The target is a bacterial methylated-DNA-[protein]-cysteine S-methyltransferase DNA binding domain-containing protein.

Target sequence: MKSINSRSTPLVYQFLLQIPKGKVVTYGMIAKQIGCKSARLIGNILHQNPNPQKFPCYKVVNAEGKIAINYAYGGKKEQIKRLKKDGIEVKNDKVNLKKYLWTPKM

Starting nanobody, numbered sequentially rather than by an antibody scheme: EVQLVESGGGLVQPGGSLTLSCAASGSISSISYMAWYRQAPGKKRELVAGIIGGIPIFYMDSVKGRFTISRDNAKNSVYLQMNSLRAEDTAVYYCAALLPGPGSREYWGQGTLVTVSS

Backbone model:
């Protein structure tokens, strides 16, 4: 039974839909926002995203702004492509958090 | 506040079909998680299907290919189309909404009974 984790899953995807164009978030920010203890759980949920065209998991980076090594939906190259299409610069596999980090209310 | 009212339950033969409806009242955003749960007598409540923004995100394994969750934002309603019904689908079906944000913002309907019997 995965009752606790089943509540985290919809909350993660809900949060992704709120990220503005041209902005990124970190795994830790998602964990904090939804009241989850584990950034690792957030990573697992994002890896299993049932519709990456609609739920923009490509906008999630680590605390240093680094993109995912194993982005499930086409690897590092595809994540970089989607970030650039959204107007987000990627340099040396990192996103400049001072420029692109979104800080949601709540 | 949000209120959820289910309808569409009833008695149906194995192999038959039913459509469950859930009308939501109050302020509920298009990105809120809506779900159908069910509870058979003597069993724990289990998640059947879930949807965010018109996009299904979950089906339990035993209903995949037979059940379809959908949402009509204009009518503020969520549906569960149930085809090829089996005796083990007999349960009270509950509509639920999980709103984003802090605290426990979870809402439940009163349930609608589905009985699949010969």
């Amino acid at each position: 039974m995965k009752s606790i984790n089943s509540r985290s899953t919809p909350l993660v995807y809900q949060f992704l839909l709120q990220i503005p164009k041209g902005k990124v978030v970190t795994y830790g920010m998602i964990a904090k926002q939804i009241g989850c203890k584990s950034a690792r759980l957030i990573g697992n949920i994002l890896h299993q995203n049932p519709n990456p065209q609609k739920f923009p998991c490509y906008k999630v980076v680590n605390a240093e702004g680094k993109i995912a090594i194993n982005y499930a939906y086409g690897g590092k190259k595809e994540q970089i492509k989607r970030l650039k299409k959204d107007g987000i610069e990627v340099k040396n596999d990192k996103v400049n958090l001072k420029k692109y980090l979104w800080t949601p209310k709540m | 506040e949000v209120q959820l009212v289910e309808s569409g339950g009833g008695l149906v033969q194995p192999g038959g079909s039913l459509t469950l409806s859930c009308a939501a009242s109050g302020s509920i955003s298009s990105i809120s998680y809506m779900a159908w749960y069910r509870q058979a007598p003597g069993k724990k409540r289990e998640l059947v299907a879930g949807i965010i923004g018109g996009i299904p995100i979950f089906y339990m394994d035993s209903v995949k290919g037979r059940f379809t969750i959908s949402r009509d934002n204009a009518k503020n309603s969520v549906y569960l189309q149930m085809n090829s019904l089996r005796a083990e689908d007999t349960a009270v079906y509950y509509c639920a909404a999980l709103l984003p944000g802090p605290g426990s913002r979870e809402y439940w309907g009163q349930g609608t009974l589905v009985t699949v019997s010969s």

All structures and binding effects described here are computed, and none has been tested by experiment.

## Variant 1: P100T

The binder's Pro100, in the CDR3 loop, rests against the target's Gln14. Replacing it with threonine is predicted to impair binding, so the starting nanobody remains the template, the best design so far. The variant has no reliable modelled position on the target, leaving its contacts unknown. Threonine may give up proline's rigidity without adding enough nonpolar surface in return.

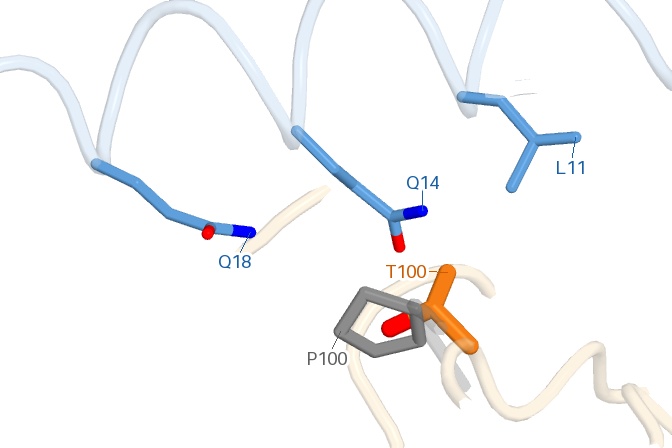
P100T, with the old side chain in gray, the new one in orange, and target residues Leu11, Gln14 and Gln18 in blue. Throughout, dashed lines are the polar contacts of just the one model drawn; some don't hold up in repeat predictions, and the text doesn't count them.

## Variant 2: I31F/Y33V/L99Q

In CDR1, Ile31 touches target Leu17 and Gln18 and makes a backbone hydrogen bond to Gln14, while Tyr33 lies against target Pro10. Leu99 in CDR3 only grazes target Gln14. The variant is predicted to bind far worse, and no dependable complex emerges. Added bulk at 31, lost reach at 33 or new polarity at 99 could each contribute.

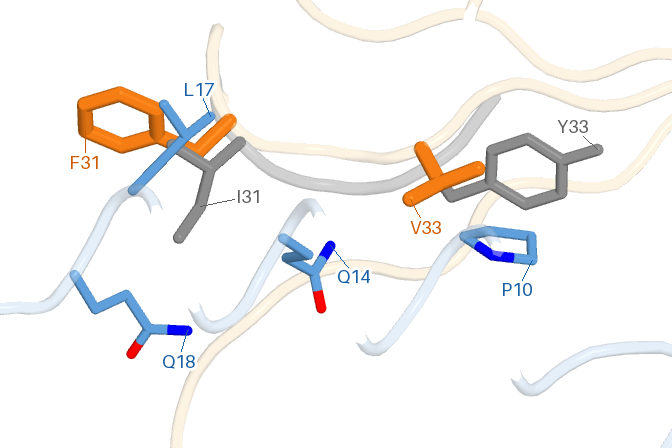
I31F and Y33V beside target Pro10, Gln14, Leu17 and Gln18.

## Variant 3: Y33R/L98I/L99I

The binder's Tyr33 and Leu99 change again, now with Leu98, which contacts target Leu11 and forms a backbone hydrogen bond to Gln14. The modelled interaction gets much weaker, and the binder's placement is uncertain. Arginine may be a poor partner for the nonpolar ring of target Pro10, or adjacent isoleucines, which branch close to the backbone, may distort CDR3.

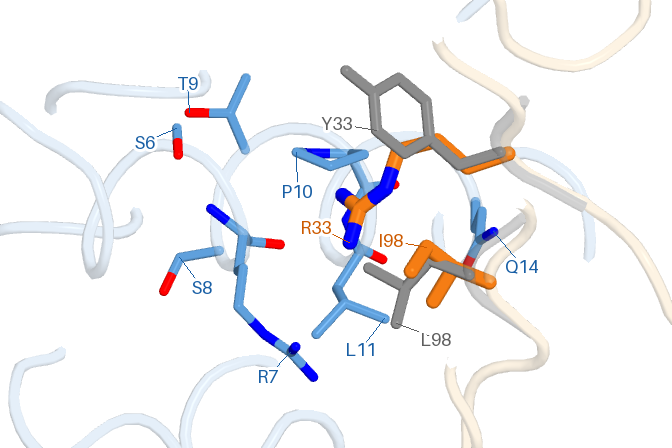
Y33R and L98I, overlaid on the template's pose, with target residues Ser6 through Leu11 and Gln14.

## Variant 4: S32T/I52F

Ser32 in CDR1 makes only slight contact with target Gln14, whereas Ile52 in CDR2 sits among target Pro10, Gln14 and Phe55. Enlarging both gives a much poorer predicted binder. There is no trustworthy bound structure to inspect. A rigid phenyl ring might crowd the space that isoleucine fills, but the threonine cannot be excluded as a cause.

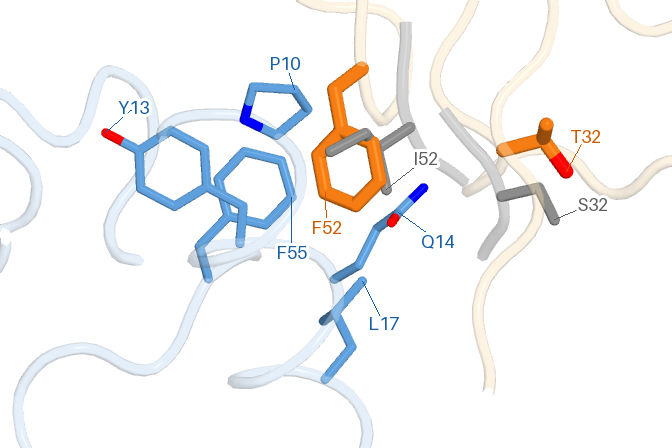
S32T and I52F near target Pro10, Tyr13, Gln14, Leu17 and Phe55.

## Variant 5: I31M/I52M/P100G

This variant alters one residue in each binding loop: Ile31, Ile52 and Pro100, all of which contact target Gln14. The combination is expected to hurt binding badly, and its contacts cannot be assigned. Methionine has a more flexible side chain than isoleucine, and glycine frees a backbone that proline restrains, so the loops may hold their binding shape less readily.

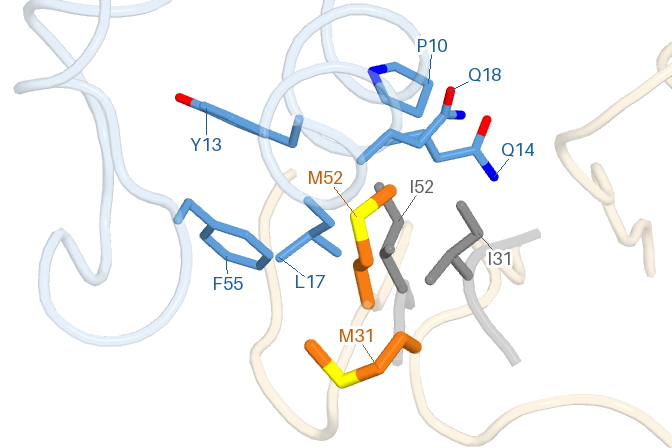
I31M and I52M among target Pro10, Tyr13, Gln14, Leu17, Gln18 and Phe55.

## Variant 6: S32R

The binder's Ser32, which just brushes target Gln14, becomes a long, positively charged arginine. This substitution alone is predicted to impair binding severely. The model finds no convincing way to seat the variant, perhaps because there is little room for a large charged group here. A residue that hardly contacts the target can still be sensitive to change.

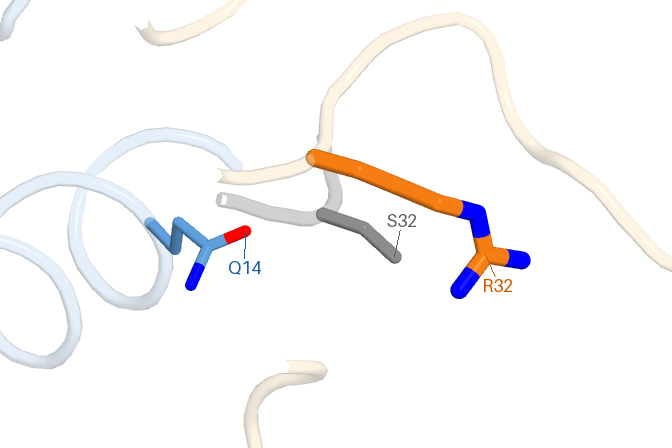
S32R next to target Gln14.

## Variant 7: L99Y/E106D

Both substitutions fall in CDR3, where Leu99 skims target Gln14 and Glu106 forms a salt bridge with target Arg7. The variant is predicted to bind worse, so the template is still the starting sequence. The new geometry is uncertain. Aspartate keeps the negative charge but is one carbon shorter and may reach the arginine less easily; the bulky tyrosine could also disturb the loop.

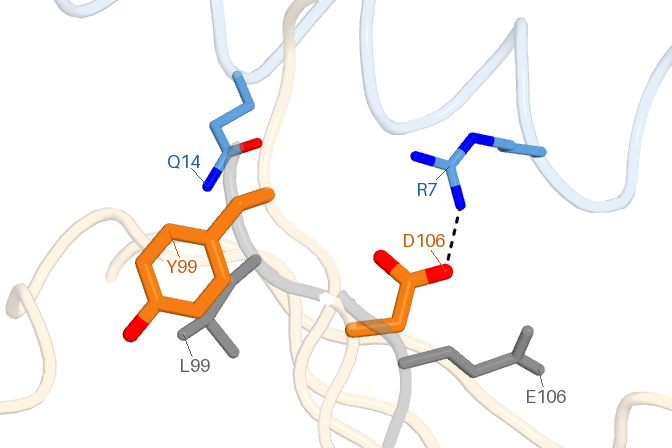
L99Y and E106D with target Arg7 and Gln14.

## Variant 8: P100L/S104I

In CDR3, Pro100 touches only target Gln14, and Ser104 has no consistent partner. Replacing them with leucine and isoleucine is predicted to improve binding, and this variant becomes the template.

Leu100 now meets target Leu11, Gln14, Phe15 and Ile34 and makes a backbone hydrogen bond to Gln14. Ile104 joins it against target Leu11 and Ile34. Covering this hydrophobic patch probably outweighs the loss of binder Ile31's hydrogen bond to target Gln14 and binder Ile57's contact with target Tyr13. Both new residues take part, so neither earns sole credit.

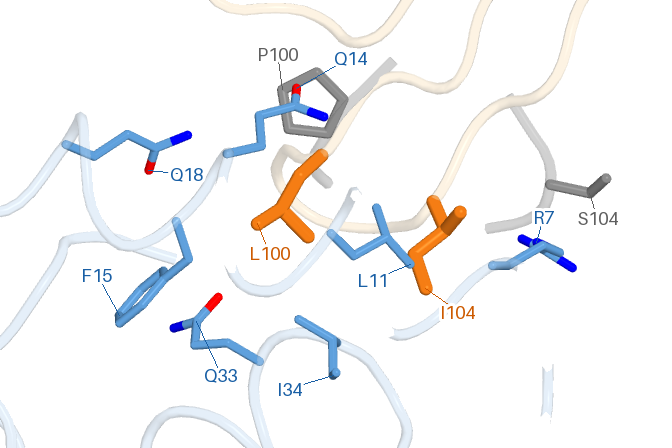
P100L and S104I with target residues including Leu11, Gln14, Phe15 and Ile34.

## Variant 9: I52F/E106I

In the new template, binder Ile52 lies against target Pro10, Tyr13 and Phe55, while binder Glu106 only just reaches target Arg7. With both replaced, the modelled interaction gets far weaker, and no clear binding arrangement remains. Phenylalanine at 52 has now accompanied two large setbacks, consistent with crowding. It has a companion each time, however, and removing the charge at 106 may matter too.

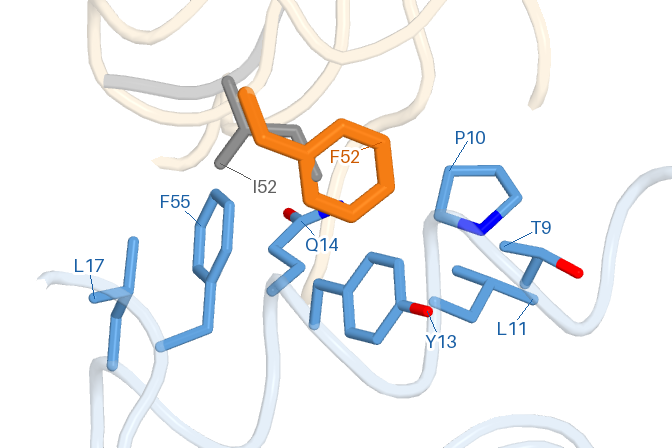
I52F, superimposed on the template's pose, among target residues including Pro10, Tyr13, Gln14 and Phe55.

## Variant 10: L99I

The binder's Leu99, in marginal contact with target Gln14, becomes its isomer isoleucine. The result is a better predicted binder and is carried forward as the template. Ile99 touches the target just as lightly, so the contacts do not explain the gain; an effect on loop shape is possible. The same substitution appears in variant 3, showing how a combination can hide a useful change, although the template also differs.

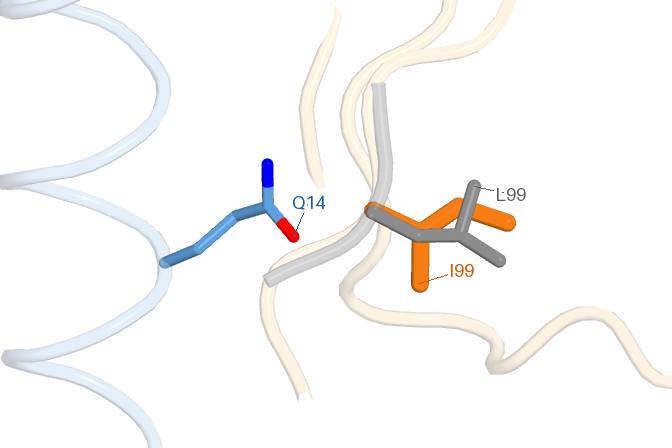
L99I beside target Gln14.

## Variant 11: I55V

Ile55 in CDR2 leans on the target's loop residues Lys54 and Phe55. Shortening it to valine leaves predicted binding about the same, and the template keeps isoleucine. Val55 retains both partners and also touches target Asn51, suggesting that the extra carbon is dispensable.

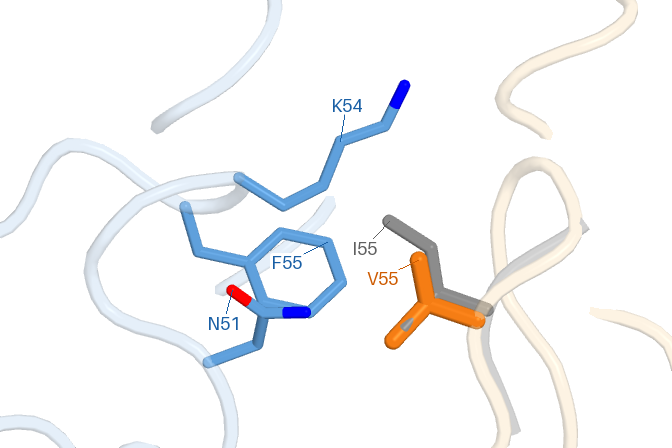
I55V with target Asn51, Lys54 and Phe55.

## Variant 12: I99P/L100P/I104G

The template's Leu100 contacts target Leu11, Gln14, Phe15, Gln33 and Ile34, with backbone hydrogen bonds to Gln14 and Gln18. Binder Ile104 covers target Leu11 and Ile34, while binder Ile99 stays peripheral. Replacing all three is predicted to impair binding greatly, and the variant cannot be placed reliably. Proline and glycine probably leave the hydrophobic patch less covered. Prolines also lack a backbone NH to donate a hydrogen bond, and they may reshape the loop.

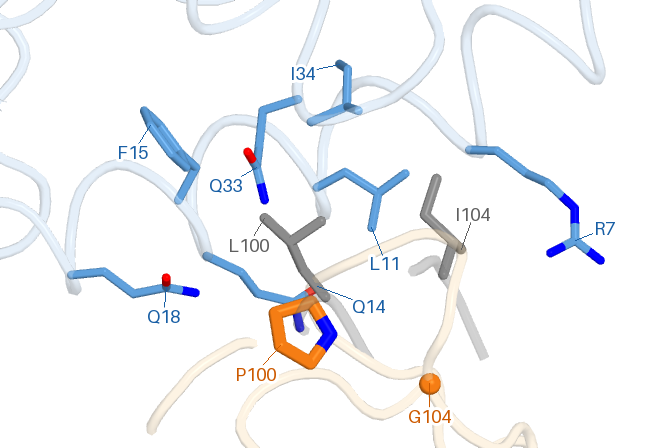
L100P and I104G with target residues including Leu11, Gln14, Phe15, Gln18 and Ile34.

## Variant 13: I55Y

The binder's Ile55, against target Lys54 and Phe55, now becomes a large aromatic residue. Binding is expected to be essentially unchanged, and the template stays. Tyr55 keeps both contacts and adds a hydrogen bond to target Lys54. That bond may bring little net benefit because both partners could otherwise bond to water.

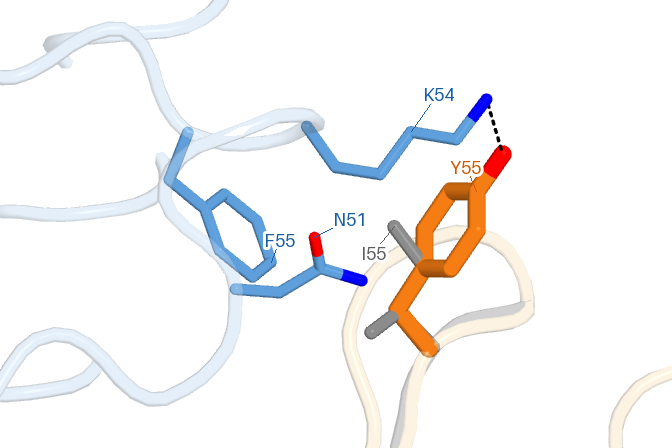
I55Y near target Asn51, Lys54 and Phe55.

## Variant 14: Y33Q/I55S/L100N

Polar side chains replace binder Tyr33 at target Pro10, binder Ile55 at target Lys54 and Phe55, and binder Leu100 at the patch around target Leu11 and Phe15. The variant is predicted to bind much worse. Its contacts are unresolved, but a loss of nonpolar surface in all three loops is a plausible cause. The share of each substitution is unknown.

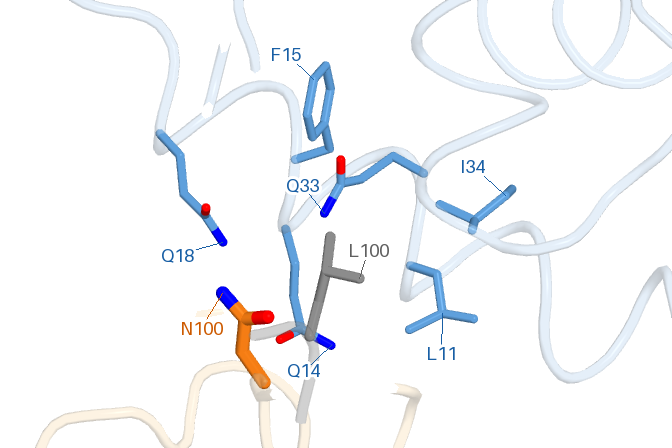
L100N, laid over the template's pose, with target Leu11, Gln14, Phe15, Gln18, Gln33 and Ile34.

## Variant 15: I31L

The template's Ile31 touches target Leu17. Changing it to leucine makes no appreciable difference to predicted binding and is not adopted. Leu31 keeps the same partner, so this contact seems to accept either branching pattern in an aliphatic side chain of this size.

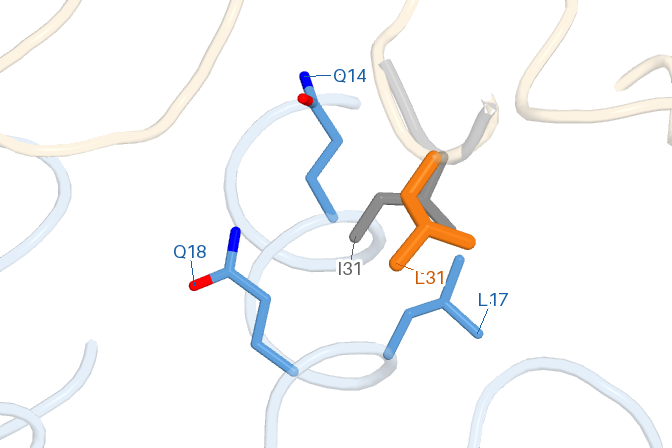
I31L beside target Gln14, Leu17 and Gln18.

## Variant 16: S32G/G54D/I55V

On the binder, Ser32 grazes target Gln14, Gly54 has no lasting contact, and Ile55 meets target Lys54 and Phe55. With these substitutions the modelled interaction gets stronger, and the variant becomes the template.

Gly32 remains peripheral, Asp54 lightly touches target Lys54, and Val55 adds target Asn51. The binder's unchanged Ile52 regains contact with target Gln14. Since I55V alone is neutral, the gain probably involves one or both of the other substitutions. Glycine may let CDR1 settle differently, and aspartate may attract the lysine, although no salt bridge appears.

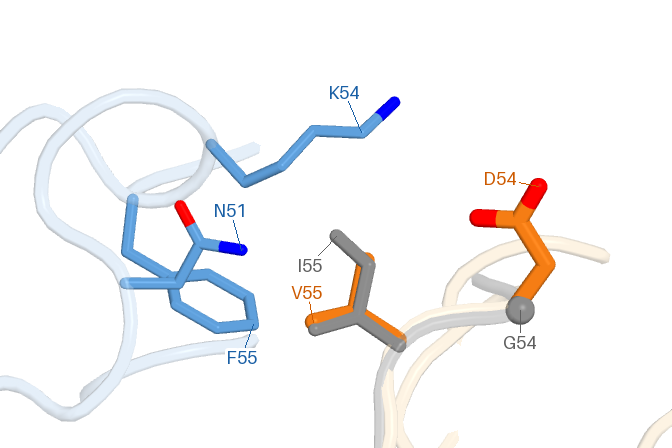
G54D and I55V with target Asn51, Lys54 and Phe55.

## Variant 17: L100V

In this template, Leu100 lies against target Leu11, Gln14 and Phe15 and makes backbone hydrogen bonds to Gln14 and Gln18. Trimming it to valine gives a far poorer predicted binder, so leucine stays.

Val100 preserves the hydrogen bonds and the contacts with target Leu11 and Gln14, but no longer reaches Phe15. Elsewhere, binder Val55 loses target Asn51 and binder Leu47 picks up target Ser6, suggesting a shift in seating. Side-chain reach appears to matter here, which would also fit the setback with the similarly short threonine.

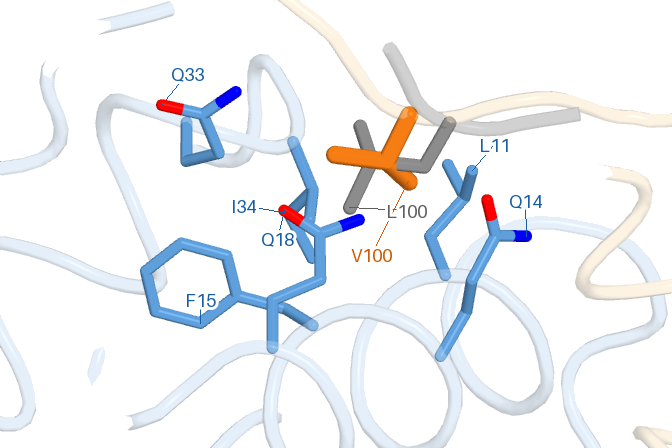
L100V among target Leu11, Gln14, Phe15, Gln18, Gln33 and Ile34.

## What the predictions favor

The best design is variant 16, which carries S32G/G54D/I55V/L99I/P100L/S104I relative to the start. It is predicted to bind far better than the starting nanobody, with a confidently modelled interface.

Final sequence: EVQLVESGGGLVQPGGSLTLSCAASGSISSIGYMAWYRQAPGKKRELVAGIIGDVPIFYMDSVKGRFTISRDNAKNSVYLQMNSLRAEDTAVYYCAALILGPGIREYWGQGTLVTVSS

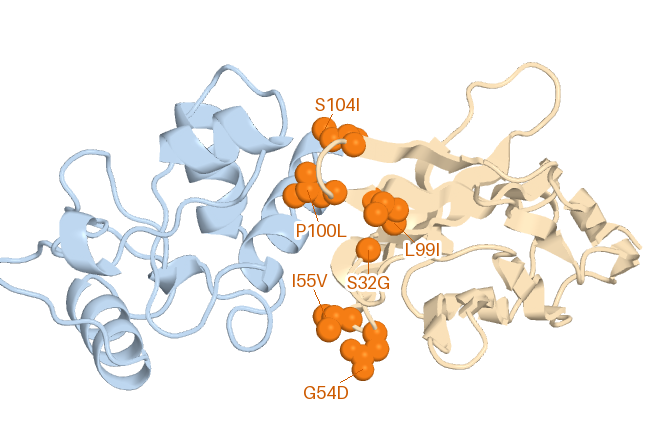
The final complex, with the target in pale blue, the binder in pale orange, and side chains that differ from the start as orange spheres.

The predictions favor a largely hydrophobic binding surface supported by backbone hydrogen bonds. In CDR3, that means leucine at 100, long enough to reach target Phe15, and isoleucine at 104 against target Leu11 and Ile34. Binder Leu98 and Leu100 make backbone hydrogen bonds to target Gln14, and the latter also to Gln18. Binder Glu106 pairs with target Arg7, and isoleucine is preferred to leucine at 99 despite scant contact.

The binder's Tyr33, Ile52 and Ile57 gather around target Pro10, with both isoleucines also meeting target Phe55. Binder Ile31 covers target Leu17, and binder Phe58 touches target Ile4. There is latitude at binder position 55, where isoleucine, valine and tyrosine fare alike, and at 31, which accepts leucine. The binder's Gly32 and Asp54 are supported only as part of a combination.

The clearest things to avoid are arginine at 32 and short, branched side chains at 100. With less certainty, because the evidence comes from combined substitutions, the predictions also disfavor phenylalanine at 52, replacing Tyr33, and exchanging hydrophobic contact residues for polar ones, proline or glycine.